A methionine lies in the middle of the surface we are looking at, its flexible, greasy side chain carried on a helix among aromatic and polar neighbours. It belongs to our target, the replicative helicase inhibitor G39P N-terminal domain-containing protein from Turicibacter. Our binder is a nanobody of 119 residues. Every structure and binding effect here is a prediction, and none of these binders has been made or tested.

Here is the target, which may be one domain of the full protein: MTQLEFTKGMTILSVTYPKFEVDQTTMEVWYSFFEDIRADVFIAAVKSYVRNSKFAPTVNELLSHCEESKVIILNDTLKLMYQQGYFHQGVDDNQAHRNYEKANQWIQYGTEPDWLKDDMRSYRRAQLNQQGQLKLT

And here is the starting nanobody: EVQLQESGGGLVQAGGSLRLSCAASGRGFILLIIGWFRQAPGKEREFVAEINSFGSSTYYADSVKGRFTISRDNAKNTVYLQMNSLKPEDTAVYYCAALDLLRGDYVYWGQGTQVTVSS

We number straight along each chain, without an antibody numbering scheme. That methionine is the target's M27. It lies on a helical stretch with Q24, E28 and Y31, beside another that runs from Q3 to S14, and a loop from Y17 to D23 joins them.

The nanobody brings all three of its binding loops to this site. In CDR1, R27 reaches the target's loop, while I30 and L31 lie around the target's V22 and M27. In CDR2, N52, S53 and S56 make hydrogen bonds, and F54 sits between the helices. In CDR3, L101 and L102 rest along the target's first helix, and framework residue N74 adds a hydrogen bond to the target's Q24. A script chooses the edits, and we compare each step with the baseline, meaning the best design so far.

We begin with F54Y in CDR2, and it ranks far worse. The binder's phenylalanine nestles against the target's Q3, F6, M27, E28 and Y31. Tyrosine adds only a hydroxyl, yet the variant cannot be placed on the target with confidence, so we have no new contacts to read. A reasonable inference is that this largely nonpolar hollow has neither the room nor a partner for that hydroxyl. We keep F54.

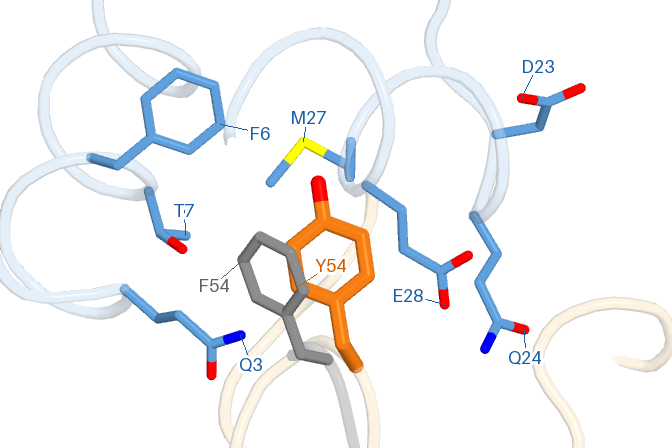
F54Y is laid onto the earlier design's pose, with the old side chain in gray, the new one in orange, and target residues including Q3, F6, M27 and E28 in blue. These views use one predicted model apiece and draw its polar contacts as dashes; the description keeps to bonds found in a majority of the models.

Next is S56R, also in CDR2, and the predicted effect is negative. The serine makes a hydrogen bond to the target's Q3. With arginine, the model no longer settles on a trustworthy arrangement. Arginine can donate hydrogen bonds too, but its long, positively charged side chain may be hard to accommodate here. The baseline stays.

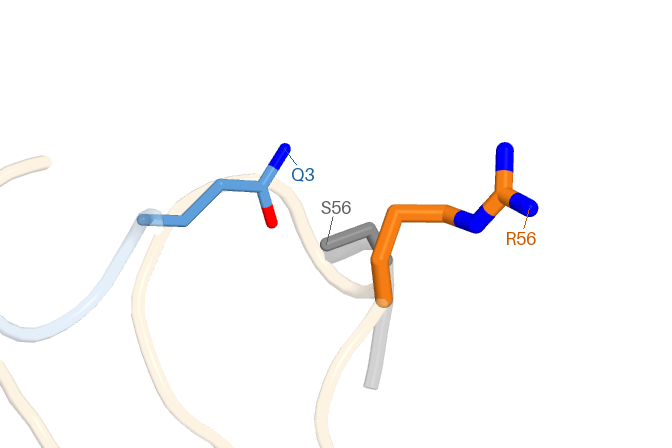
S56R is shown with the target's Q3.

F54Q is predicted to diminish binding greatly. Glutamine replaces the flat ring lying against the target's F6, M27 and Y31 with a flexible chain ending in a polar amide, and no reliable complex emerges. Presumably it covers that surface poorly, and burying an amide is costly unless it finds partners to replace water.

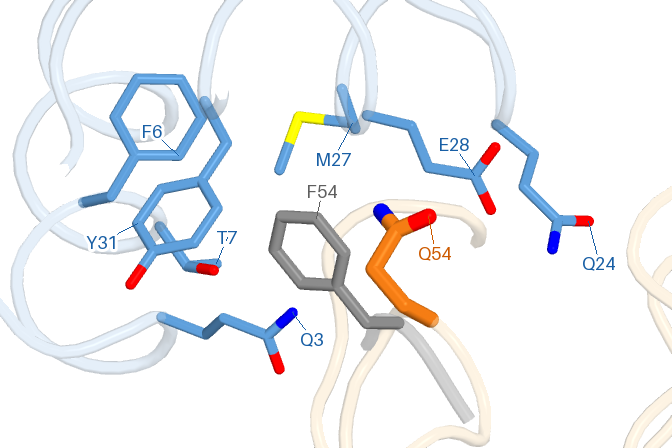
F54Q is laid onto the earlier design's pose, near the target's Q3, F6, M27, E28 and Y31.

With F54H, the design ranks far worse. Histidine keeps a flat aromatic ring, but a smaller one with polar nitrogens, and again the placement is uncertain. Taken with tyrosine, this suggests that being aromatic is not enough. The hollow by the target's F6 and M27 seems to favor a ring that is nonpolar all the way round, so phenylalanine remains.

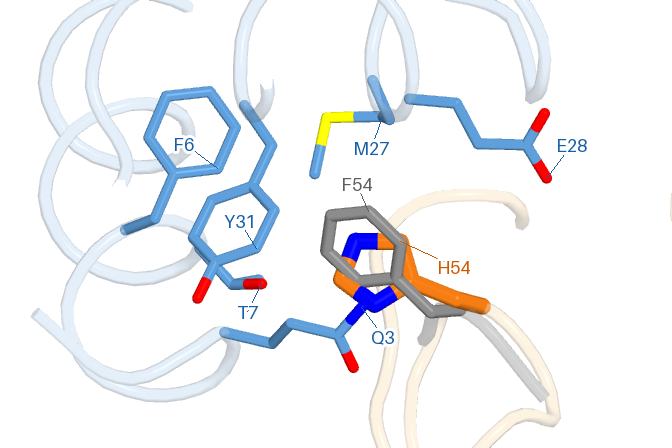
F54H is laid onto the earlier design's pose, beside the target's F6, M27 and Y31.

Now we take L31M in CDR1 together with L102I in CDR3, and the predicted effect is strongly negative. In the baseline, L31 rests against the target's M10, V22 and M27, and L102 against K8, T11 and I12. The variant gives no dependable docking. Both edits preserve hydrophobic character, so shape may be the issue: methionine is longer and unbranched, and isoleucine branches closer to the backbone. We cannot tell which edit is responsible, and we keep neither.

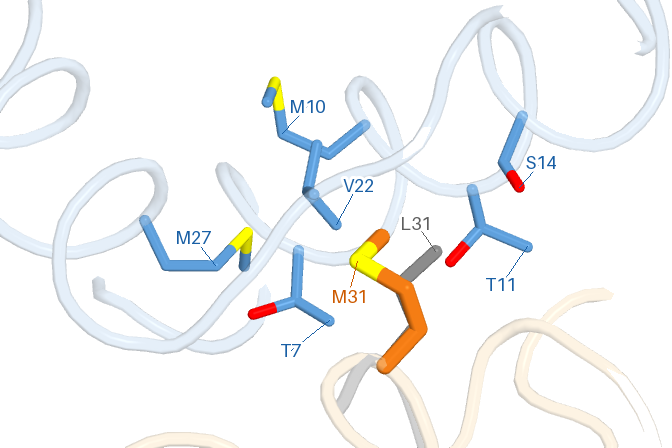
L31M is shown among the target's T7, M10, T11, V22 and M27.

The pair I30L and L31D, both in CDR1, ranks far worse. The binder's I30 lies along the target's V22, D23, Q24 and M27, right beside the patch that L31 covers. After the edits, the model cannot say where the nanobody sits. Aspartate is the natural suspect, since it would bring a negative charge against methionines and a valine, but the reshaped side chain at position 30 could contribute as well. Both are dropped.

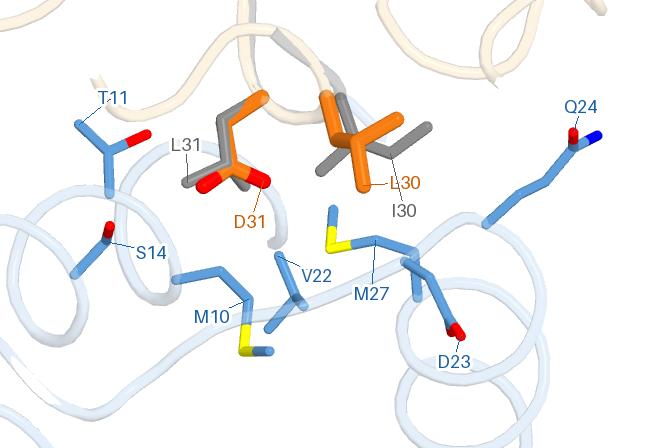
I30L and L31D are laid onto the earlier design's pose, near the target's M10, V22, D23, Q24 and M27.

S56T in CDR2 comes with L101V in CDR3, and together they are predicted to boost binding. Threonine retains a hydroxyl, and with it the hydrogen bond to the target's Q3. At position 101, leucine touches the target's T7, whereas valine meets K8 and T11. A shorter, branched side chain may sit more snugly along that helix, though this step alone cannot divide the credit. Both edits enter the baseline.

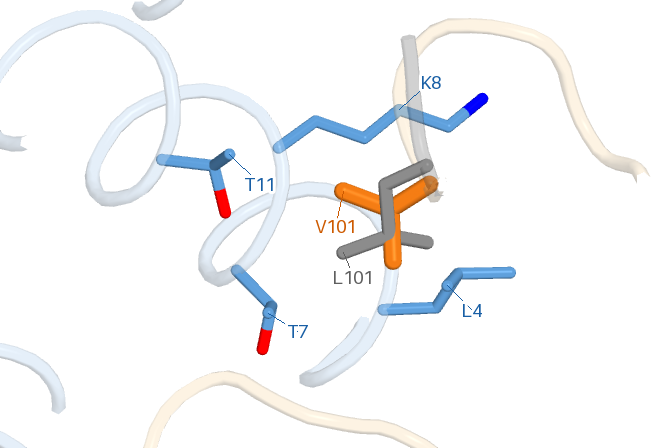
L101V is shown against the target's L4, T7, K8 and T11.

Our next edit is I34M, in CDR1, and it ranks better. Neither isoleucine nor methionine makes lasting contact with the target from here. Elsewhere, the binder's V101 picks up the target's T7, while its I30 loses touch with the target's M27. Perhaps the methionine adjusts how the loops are supported, but the contacts do not really explain the gain. We carry M34 forward.

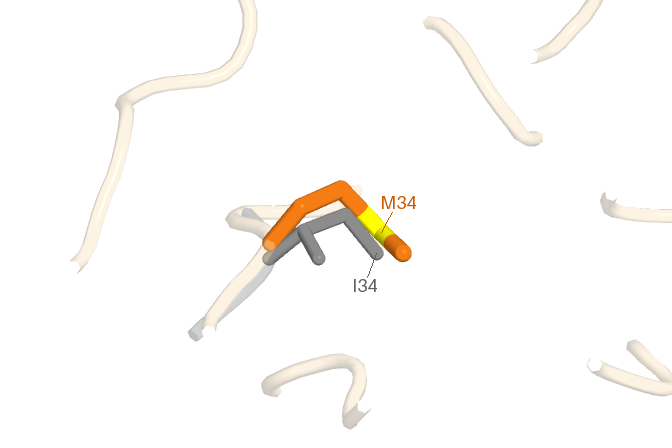
I34M is shown with no target residue close enough to be drawn.

For R27H with L31H, both in CDR1, the predicted effect is sharply negative. The binder's R27 hydrogen-bonds to the target's backbone at S14, Y17, P18 and F20, also bonds to the S14 side chain, and leans on P18. The double variant has no convincing position on the target. Histidine at 27 would have less reach, and histidine at 31 would put a polar ring against the target's M10, V22 and M27. Either could be costly, and the baseline is unchanged.

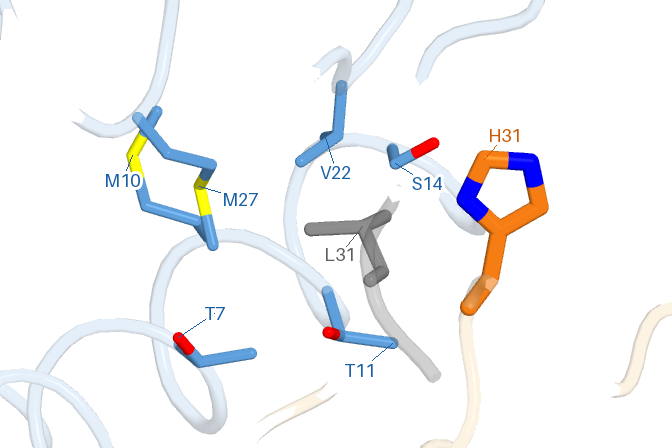
L31H is shown with the target's M10, T11, S14, V22 and M27.

Back in CDR2, S53N is predicted to boost binding. Serine makes a hydrogen bond to the target's T7. Asparagine preserves that bond and also lies snugly against the threonine, while the binder's I30 regains its contact with the target's M27. The likely lesson is that a somewhat larger polar side chain can fill spare space without giving up its partner. N53 joins the baseline.

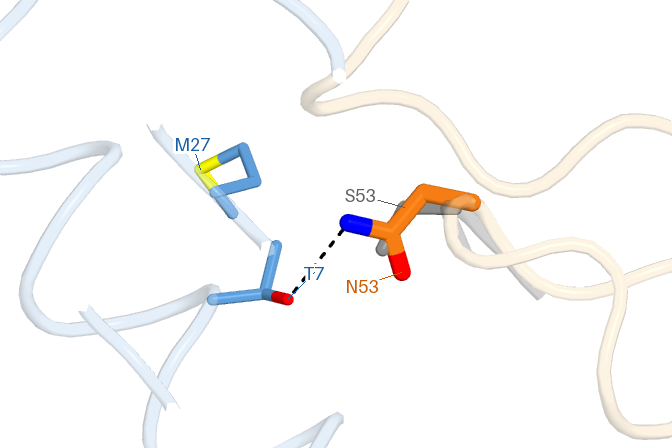
S53N is shown next to the target's T7 and M27.

G104D, in CDR3, ranks about the same. Neither the glycine nor the aspartate engages the target steadily. Adding a charge and restricting the backbone can matter a great deal in a loop, but this position appears to accommodate both. With nothing gained, we stay with glycine.

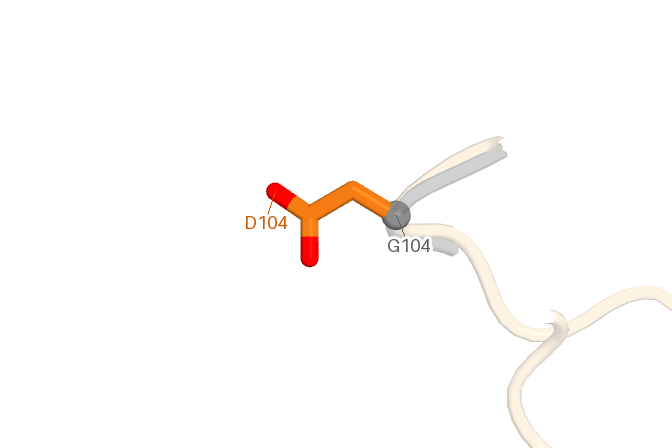
G104D is shown, with no target residue near enough to appear.

Next door in CDR3 is R103L, whose predicted effect is neutral. Arginine has no persistent contact with the target, and leucine finds none either. Trading a charge for a hydrophobic group probably does little because neither has anything on the target to work against. R103 stays.

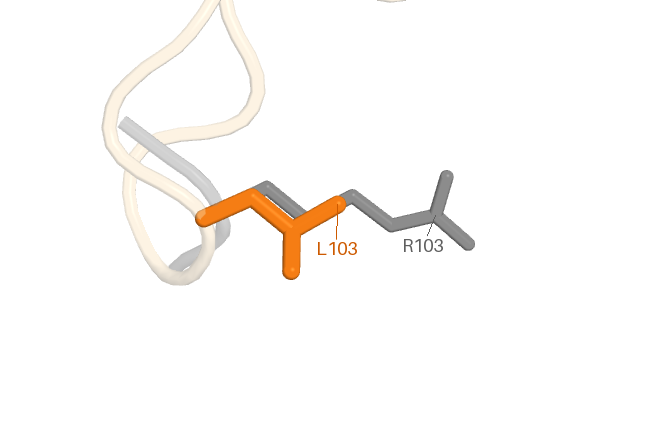
R103L is shown without target residues, as none lies close enough.

Then comes V101L, restoring the original CDR3 residue, and it ranks worse. In the current baseline, valine touches the target's L4, T7, K8 and T11. Leucine holds on to L4 and T7 but loses K8 and T11, so the larger side chain actually reaches less of the helix. This isolates one half of the earlier pair and supports valine as a contributor in its own right. We keep V101.

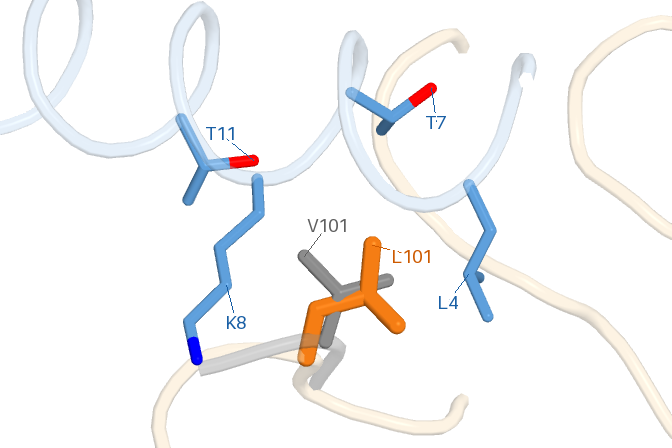
V101L is shown alongside the target's L4, T7, K8 and T11.

F54T, in CDR2, is predicted to diminish binding. Threonine touches only the target's Q3, giving up F6, M27, E28 and Y31. The loss spreads along the loop: the binder's N52 and T56 lose their hydrogen bonds to Q3, and N53 no longer lies closely against the target's T7. Framework N74 recovers a hydrogen bond to the target's Q24 that had lapsed along the way, but it is not enough. The phenylalanine seems both to fill the hollow and to hold its neighbours in position. This variant does retain a readable pose, though it starts from a different baseline than the earlier F54 edits, so we should compare their severity cautiously. F54 stays.

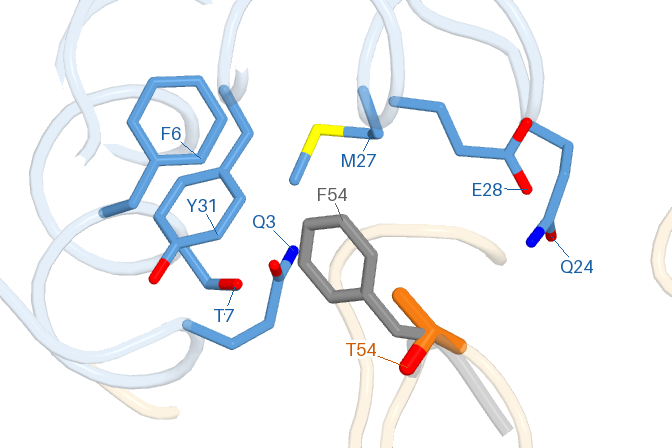
F54T is shown with the target's Q3, F6, M27, E28 and Y31.

With L31T in CDR1, the predicted effect is negative. Leucine fits against the target's M10, V22 and M27, while threonine only grazes T7, T11 and V22. Being shorter and partly polar, it apparently leaves the methionines poorly covered. Here position 31 changes alone, so we can attribute the loss to it, and we retain leucine.

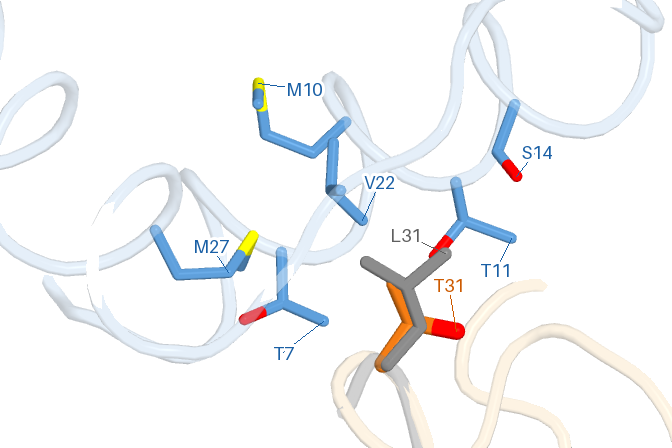
L31T is shown among the target's T7, M10, T11, V22 and M27.

R27K, in CDR1, ranks about level with the baseline. Arginine's network with the target's S14, Y17, P18 and F20 shrinks to lysine's bond with the backbone of P18. The contacts do not explain why that costs so little. Perhaps a long, positively charged side chain near backbone carbonyls supplies most of the benefit. It is a useful warning against judging a residue by how many bonds it makes. The baseline keeps R27.

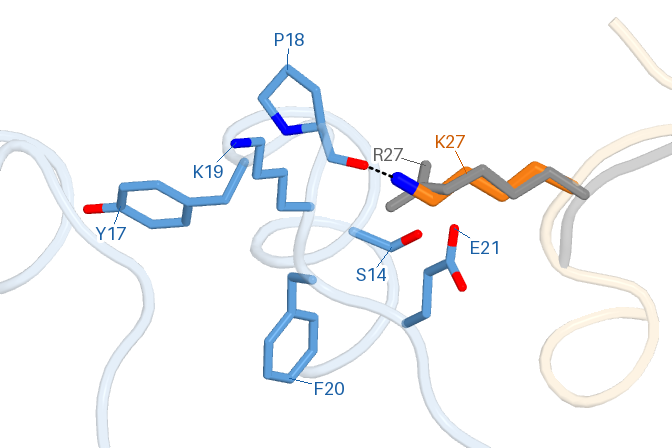
R27K is shown by the target's S14, Y17, P18 and F20.

T56Q, in CDR2, is predicted to leave binding essentially unchanged. Glutamine's amide takes over from threonine's hydroxyl in bonding to the target's Q3. Serine, threonine and glutamine all manage this, whereas arginine fared worse in the starting design, which suggests a preference for an uncharged polar group with some freedom in length. We stay with T56.

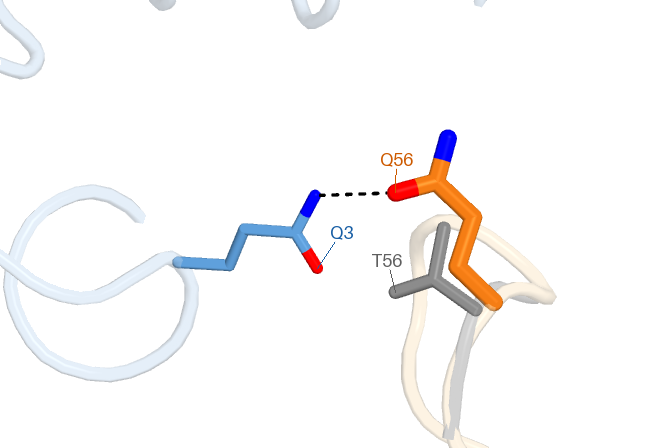
T56Q is shown with the target's Q3.

L31E, in CDR1, ranks far worse. Glutamate would bring a carboxylate to where leucine meets the target's M10, V22 and M27, and the model finds no credible way to seat the variant. The probable cost is stripping water from a charge with nothing there to compensate. That fits the milder loss with uncharged threonine and strengthens our suspicion of the earlier aspartate. L31 stays.

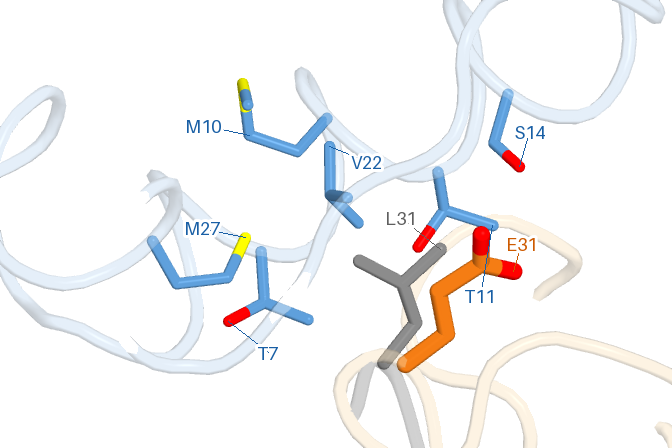
L31E is laid onto the earlier design's pose, facing the target's M10, V22 and M27.

That brings us to the best design overall, which carries I34M, S53N, S56T and L101V. It ranks far better than the start, although confidence in its predicted interface is only moderate.

Here is its sequence: EVQLQESGGGLVQAGGSLRLSCAASGRGFILLIMGWFRQAPGKEREFVAEINNFGTSTYYADSVKGRFTISRDNAKNTVYLQMNSLKPEDTAVYYCAALDVLRGDYVYWGQGTQVTVSS

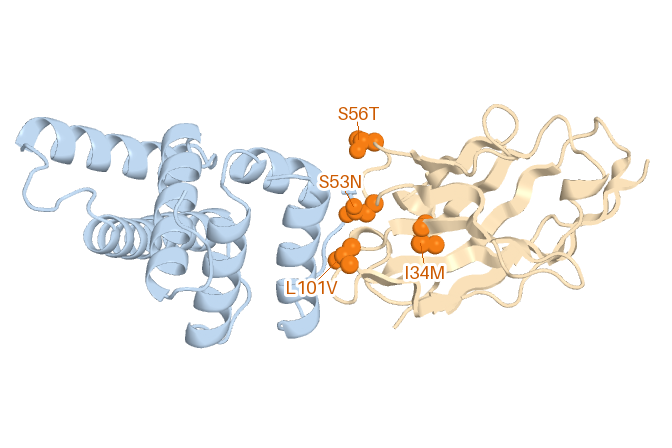
The whole final complex is shown with the target in pale blue, the binder in pale orange, and the side chains that differ from the start as orange spheres.

So what does this target want from a binder? Above all, the predictions favor well-fitted nonpolar side chains around the target's M27: phenylalanine at binder position 54, reaching F6 and Y31, and leucine at 31, covering M10 and V22. Along the target's first helix, they favor compact valine over leucine at 101. I30 and L102 extend the hydrophobic surface, though neither is ever changed alone.

Around that core, they favor uncharged hydrogen-bonding residues: asparagine at 53 for the target's T7, and threonine or glutamine at 56, alongside N52, for Q3. Arginine or lysine serves at 27, facing the backbone of the target's loop. Methionine is preferred at 34 for reasons that remain unclear, and the edits tried at 103 and 104 make little difference.

What the predictions tell us to avoid is a smaller or more polar residue at 54, even tyrosine, a short polar or acidic one at 31, and arginine at 56.